# Recognition of a ferredoxin by a helical minibinder

The target was a ferredoxin, or possibly one domain of it. Its site lay mostly on helices, where aromatic and small nonpolar side chains mingled with charged ones.

Target sequence: MTSTTTQQQLFQYLEDRFSCAQACTACARACALRASLAASDGTAEEELVRRKGILCAEVCDATCRVLSEQGPADEAGVRVRLEWCRTVCLECAHAFDGQPGAEDGAKACRECAQSCTDLLASLA

Starting 76-residue minibinder: DRPERLLRRAERLEEDQVEFSEALAGLEDRDRRASGGDDDRADRRRLIRRRVRRTADPIRRFRESIALVIRIAQSQ

Predicted starting complex, target first:
């Protein structure tokens, strides 16, 4: 039915999706943890960390779910999801930069944004 | 080889999520007991734990998809 080369290509796409979902999962955990530690009476910077971290975690979880689906995927919808996730991750990383205890989260956000970029390129 | 390595990565991610959820539950319990009223921190950890549990289904789907591809390749 399908050739070995075709099966290798399908497996590669599955691996690329998993790698992106893995990065999303790591990012969501790091963002949610950092947001959970933001002081309730903190500065405007701490409030921004909390808001951006919560949003990023929610978007990354939703992205992971979309990537996990096995049925025919709406490629245009997947592209929109990945572009949004990348944007939110980069904005969250920017909010985390220079904030105490947010270095791991900023790194995870940038790695997740890069994984979205890589997966988007593989769709072209 | 590479397919089996990917399967092990997916299995490990599932285990990591469970361990993380369990660790949060322990911290949640500690926050409630130690403070007698540090419920805000405990509640925030509970919300994170619920989030981790909600990602369990997508991660399981990935593991199952990888295993299926391996079985199909082996049947040829």
């Amino acid at each position: 039915m399908t050739s070995t080369t075709t099966q290798q290509q399908l497996f590669q796409y599955l691996e690329d999706r998993f790698s992106c979902a893995q990065a999303c999962t790591a990012c969501a955990r790091a963002c949610a943890l950092r947001a959970s530690l933001a002081a309730s009476d903190g500065t405007a910077e701490e409030e921004l960390v909390r808001r951006k971290g919560i949003l990023c975690a929610e978007v990354c979880d939703a992205t992971c779910r979309v990537l996990s689906e096995q049925g025919p995927a709406d490629e245009a919808g997947v592209r929109v999801r990945l572009e949004w996730c990348r944007t939110v991750c980069l904005e969250c990383a920017h909010a985390f930069d220079g904030q105490p205890g947010a270095e791991d989260g900023a790194k995870a956000c940038r790695e997740c944004a890069q994984s979205c970029t890589d997966l988007l390129a593989s769709l072209a | 080889d590479r397919p089996e390595r990917l399967l092990r990565r997916a299995e490990r991610l599932e285990e990591d999520q469970v361990e993380f959820s369990e660790a949060l539950a322990g911290l949640e319990d500690r926050d409630r007991r130690a403070s007698g009223g540090d419920d805000d921190r405990a509640d925030r950890r509970r919300l994170i734990r619920r989030r981790v549990r909600r990602t369990a289904d997508p991660i399981r789907r990935f593991r199952e998809s990888i295993a299926l591809v391996i079985r199909i390749a082996q049947s040829q």

The binder's first helix ran along target F11, E15, F18, Q22 and R29. Its second crossed target A32, D61 and C64 and reached target L14. Structures and outcomes alike came from computation, not from an assay. Each round mutated the incumbent, the best binder so far.

## Round 1: P3V/R9S/R41Y

With P3V/R9S/R41Y, predicted binding weakened sharply. In the first helix, P3 had rested on target F11, while R9 had formed a salt bridge with target E15, lain against F18 and hydrogen-bonded to S19 and Q22. R41, in the second helix, had only grazed target L37. The variant could not be placed reliably; serine's short reach was one plausible cause.

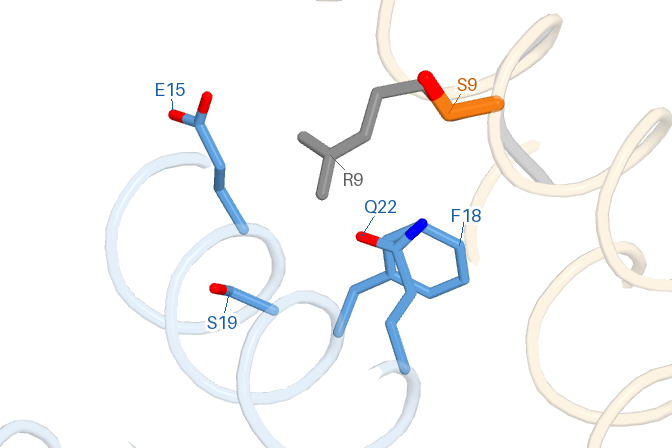
R9S beside target E15, F18, S19 and Q22, with the old side chain gray, the new one orange and target residues blue. In every panel, a dashed line is a polar contact in that particular model; the text counts only contacts that most of the models share.

## Round 2: R9Q

Introducing R9Q brought a steep decline in modelled binding. Glutamine still touched target F18 but lost the polar links to E15, S19 and Q22, and binder R51 lost its salt bridge to target D61. Arginine's charge and length apparently mattered here.

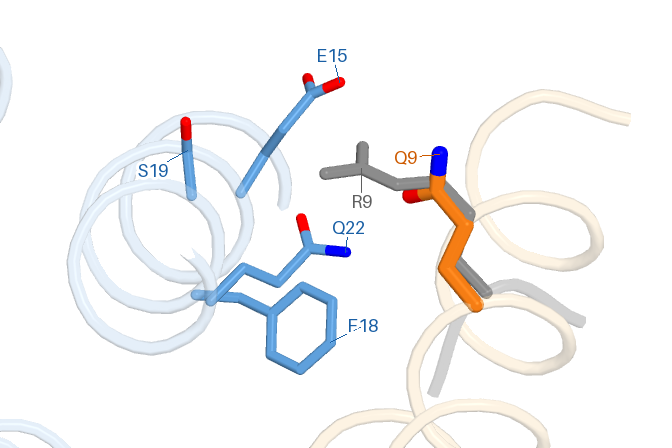
R9Q with target E15, F18, S19 and Q22.

## Round 3: P58L/R61S

All told, the P58L/R61S variant was predicted to bind far more weakly. In the second helix, P58 had sat against target C64 and R65, and R61 had skimmed target S68 and E69. No dependable complex emerged. Leucine may have crowded the interface, although its effect was not isolated.

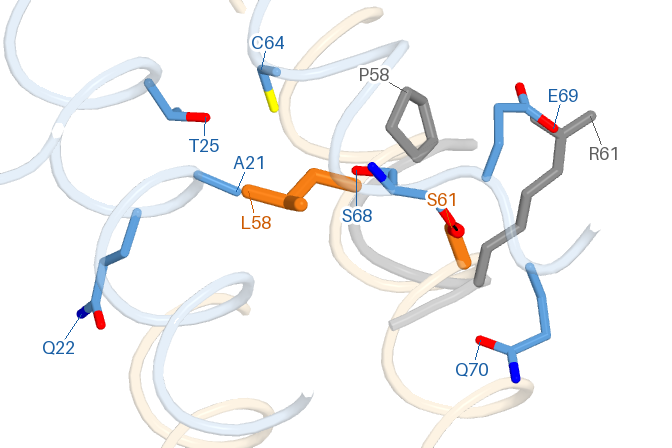
P58L/R61S near target C64, S68, E69 and Q70.

## Round 4: L6W/Q76M

Computed against the incumbent, L6W/Q76M was strongly negative for binding, and its placement was uncertain. First-helix L6 had nestled among target F11, E15 and F18, whereas terminal Q76 had hardly met target Q7. Tryptophan's bulk was therefore the likelier problem.

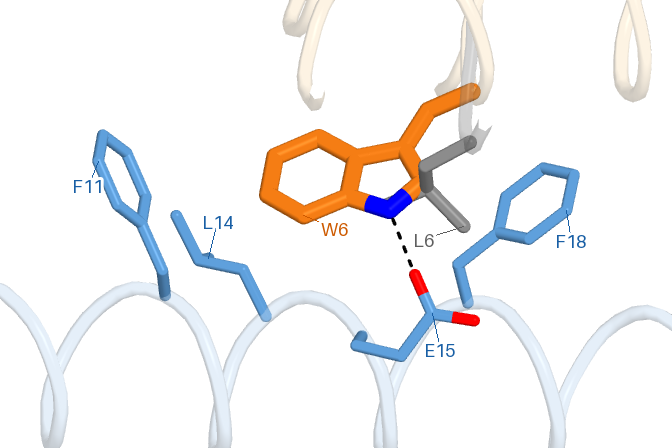
L6W among target F11, L14, E15 and F18.

## Round 5: P58S

P58S appeared to help predicted binding. Serine kept the contact with target C64 and gave up packing against R65, while binder T55 gained a hydrogen bond to target D61. Proline lacks the amide hydrogen that helices use for backbone bonding, so its removal may have let this turn settle. The variant became the incumbent.

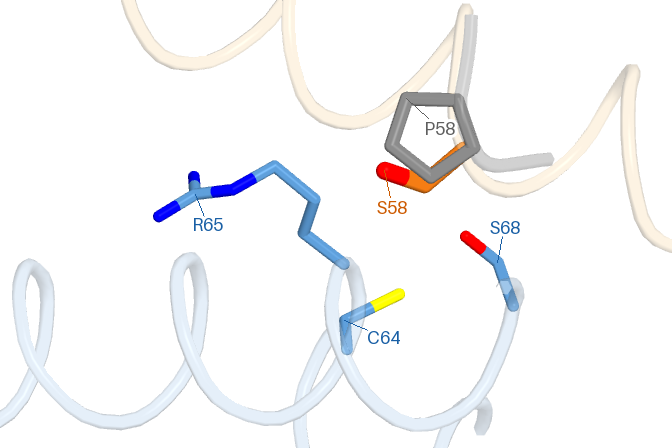
P58S beside target C64, R65 and S68.

## Round 6: S58P/F62L

The expectation from modelling was that S58P/F62L greatly weakened binding. Second-helix F62 had occupied a pocket lined by target L14, R17, F18, A21, L67 and S68. Shrinking it while restoring proline left no credible bound arrangement, and either change could have contributed.

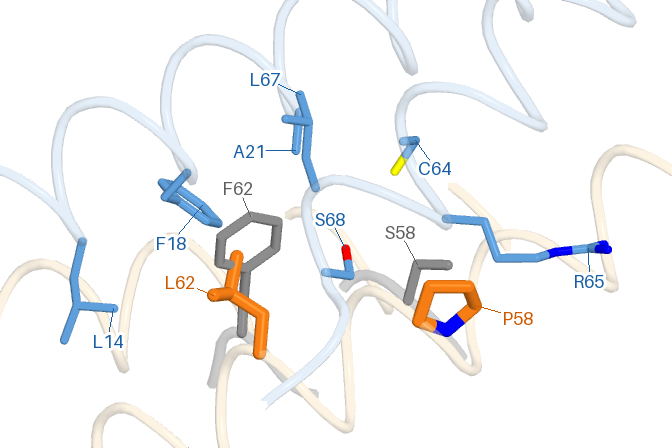
S58P/F62L with target L14, F18, A21, C64 and S68.

## Round 7: L13N/F62L

With L13N/F62L, predicted binding weakened. First-helix L13 had covered target F18, Q22 and T25; asparagine instead hydrogen-bonded to target T25 and R29. L62 retained target F18, A21 and S68 but exchanged L14, R17 and L67 for Q22 and C64. Neighbouring contacts also shifted, and the gains apparently did not repay the lost nonpolar packing.

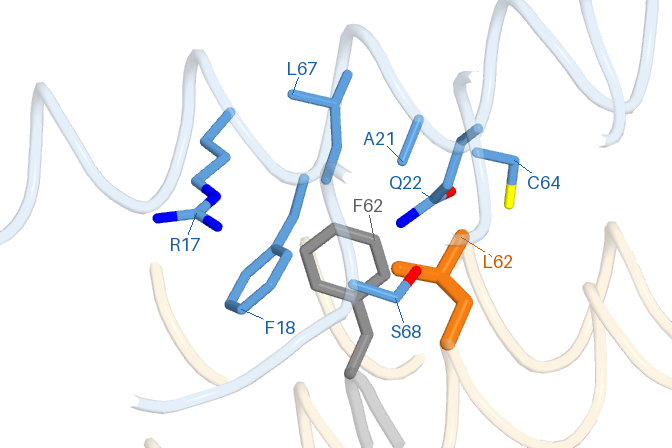
F62L among target R17, F18, A21, Q22, C64, L67 and S68.

## Round 8: L13I/F20L

Introducing L13I/F20L produced a large drop in computed binding. I13 lost target T25, while L20, further along the first helix, still met target R29 and L33. Hydrogen bonds from binder R2, R9 and Q17 to target Q12, S19 and R29, respectively, disappeared. Even conservative changes of shape thus seemed able to disturb the helix's seating.

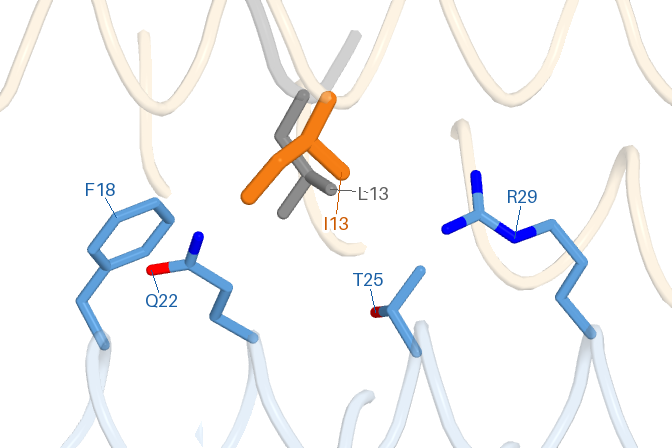
L13I beside target F18, Q22, T25 and R29.

## Round 9: L6F/I59E

Overall, the L6F/I59E variant was expected to bind much more weakly, and it found no well-defined position. Phenylalanine enlarged the side chain facing target F11, E15 and F18. Glutamate put a charge where second-helix I59 had brushed target T25 and C64. Crowding and charge burial were both possible explanations.

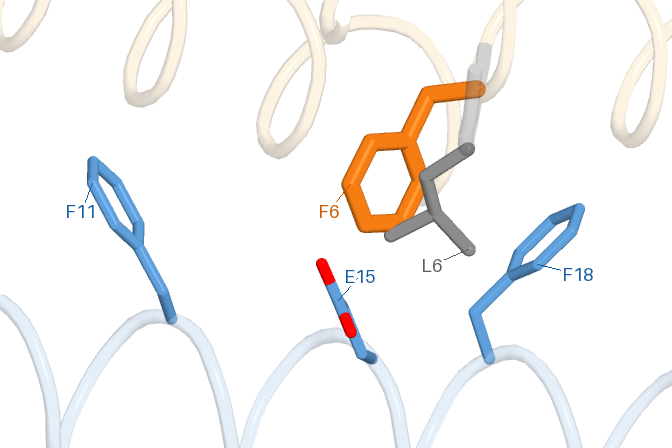
L6F with target F11, E15 and F18.

## Round 10: S58Q/F62V/I66M

Relative to the incumbent, S58Q/F62V/I66M was computed to be highly unfavorable for binding. The mutations altered the second helix opposite target C64, the F18 pocket and L14, and no reliable complex resulted. Valine probably underfilled the pocket, but the effects could not be separated.

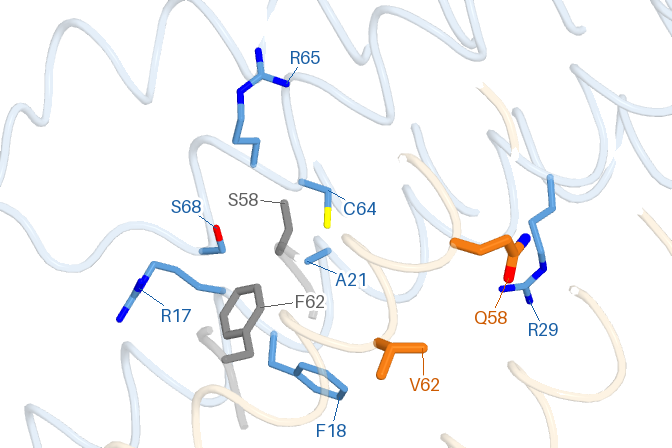
S58Q/F62V, laid onto the earlier design's pose, near target F18, A21, C64 and S68.

## Round 11: E28R/I48V/S58P

E28R/I48V/S58P appeared to hurt predicted binding severely, leaving the binder's position unresolved. First-helix E28 had made no lasting contact, while second-helix I48 had leaned on target A32. Proline's return opposite target C64 reversed an earlier gain, and the shorter valine may have added to the loss.

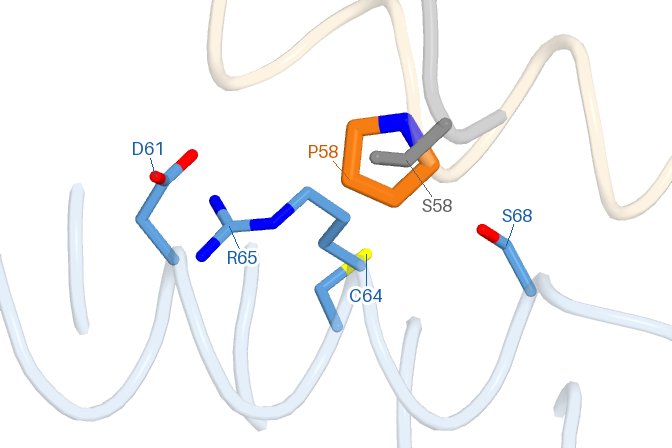
S58P, laid onto the earlier design's pose, with target D61, C64, R65 and S68.

## Round 12: D16E/D31M/R51I

The prediction was that D16E/D31M/R51I strengthened binding. In the first helix, D16 had scarcely reached target R29, but the longer glutamate formed a salt bridge with it. M31 met target L37, where aspartate had lacked a steady partner. In the second helix, I51 surrendered arginine's salt bridge to target E58 and lay against A57, E58 and D61. No mutation could be credited alone, and all passed into the new incumbent.

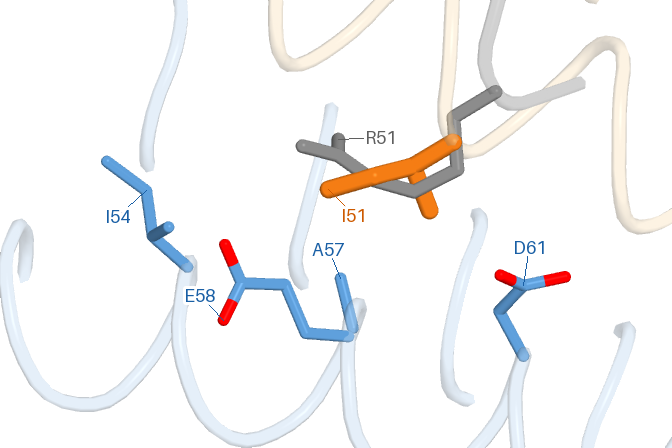
R51I near target I54, A57, E58 and D61.

## Round 13: R54G/S58P/F62L

With R54G/S58P/F62L, modelled binding fell steeply, and no trustworthy complex remained. Binder R54 had paired with target D61, despite the like charge of target R65 nearby, and binder S58 had hydrogen-bonded to that arginine's backbone. Glycine and proline both tend to destabilize helices, which may have compounded the loss of the F62 ring.

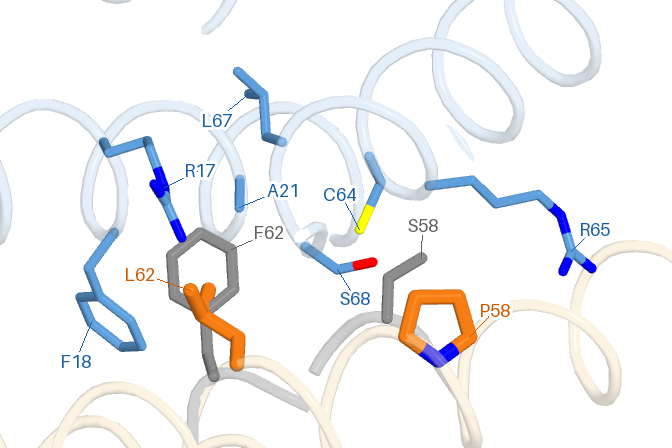
S58P/F62L with target F18, A21, C64, R65 and S68.

## Round 14: E16I/L27I/R54H

Introducing E16I/L27I/R54H gave a large decline in predicted binding, with no settled placement. E16 and R54 had formed salt bridges to target R29 and D61, and first-helix L27 had touched target L37. Isoleucine is uncharged and histidine mostly so, making lost charge pairing a reasonable explanation.

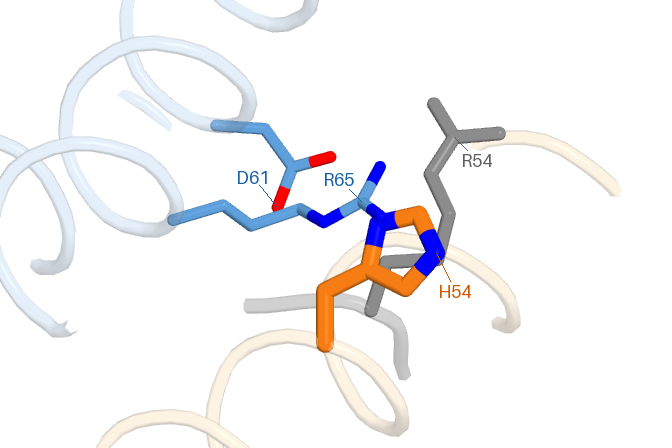
R54H beside target D61 and R65.

## Round 15: P3K/I59Q/I66L

Taken together, P3K/I59Q/I66L made computed binding far weaker. P3 and I66 had rested on target F11 and L14, respectively, with I59 just reaching target T25. Added polarity may have suited these surfaces poorly, but without a reliable structure the cause stayed unclear.

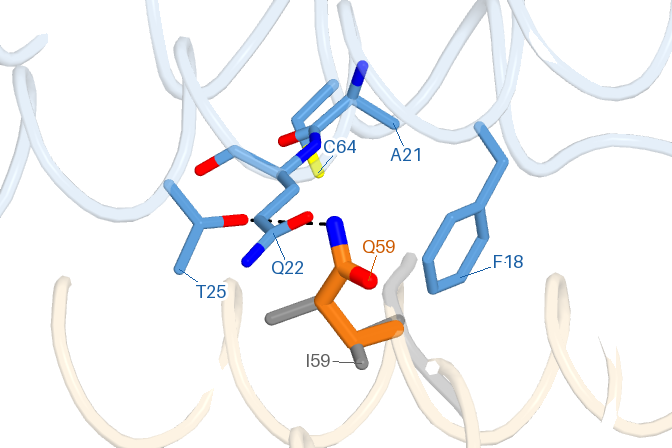
I59Q near target F18, A21, Q22, T25 and C64.

## Round 16: L47F/I51V

Computed against the incumbent, L47F/I51V was positive for binding. Second-helix L47 had only grazed target I54 and E58, whereas phenylalanine spanned target A32, I54, A57 and E58. The smaller V51 left target A57, E58 and D61 for A28 and A32, and binder R30 and A34 gained contact with target L37. The size changes may have complemented each other on adjacent helical turns. Both were carried forward.

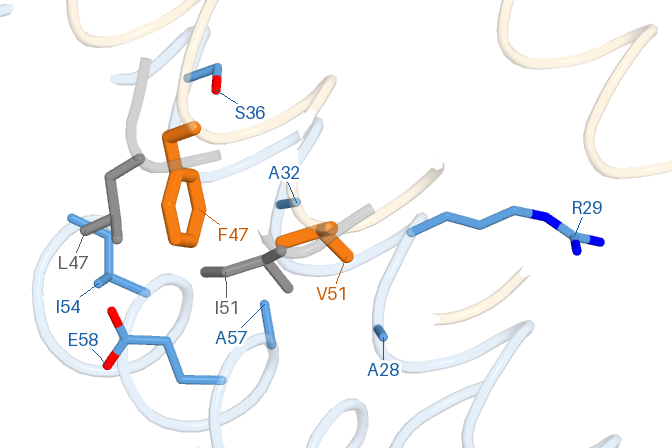
L47F/I51V among target A28, A32, I54, A57 and E58.

## Round 17: V51F

V51F appeared to harm predicted binding greatly. The ring kept target A28 and A32 and added A57 and D61, yet binder R2 and L6 lost their packing against target F11, and binder Q17 against target T25. Rigid bulk here may have levered distant parts of the interface out of place. Valine was retained.

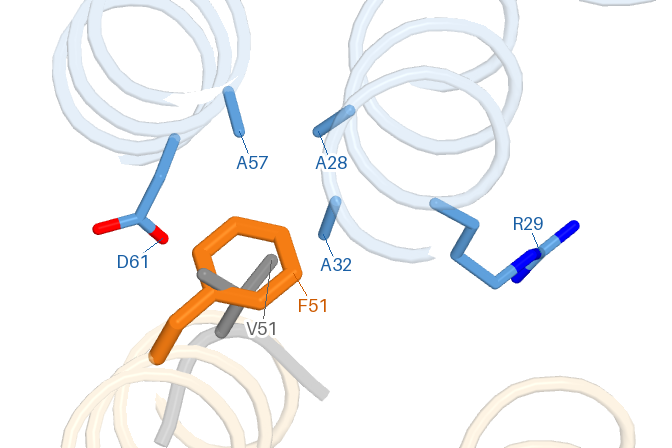
V51F with target A28, R29, A32, A57 and D61.

## What the predictions favored

The best design came from round 16. It carried D16E/D31M/L47F/R51V/P58S and was predicted to bind far better than the start.

Final sequence: DRPERLLRRAERLEEEQVEFSEALAGLEDRMRRASGGDDDRADRRRFIRRVVRRTADSIRRFRESIALVIRIAQSQ

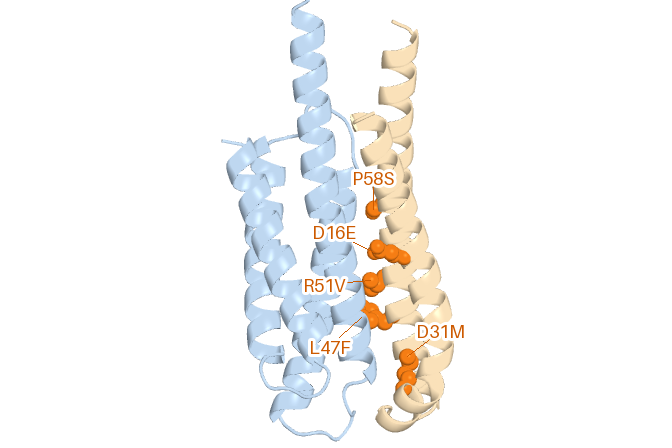
The final complex, with the target pale blue, the binder pale orange and side chains that differ from the start as orange spheres.

On the binder's first helix, the predictions favored arginine at 9 for target E15, S19 and Q22. Combined mutations also pointed to leucines at 6 and 13 around target F18, and to glutamate at 16 and phenylalanine at 20 beside target R29.

On the second helix, they favored serine over proline at 58 and compact valine over phenylalanine at 51. Less directly, they supported phenylalanine at 62 in the target's F18 pocket, phenylalanine at 47 over target A32 and I54, and arginine at 54 opposite target D61.

The modelled results argued against aromatic bulk at binder positions 6 and 51, smaller side chains at 62, helix-breaking residues at 54 and 58, and removal of the charges that paired with the target.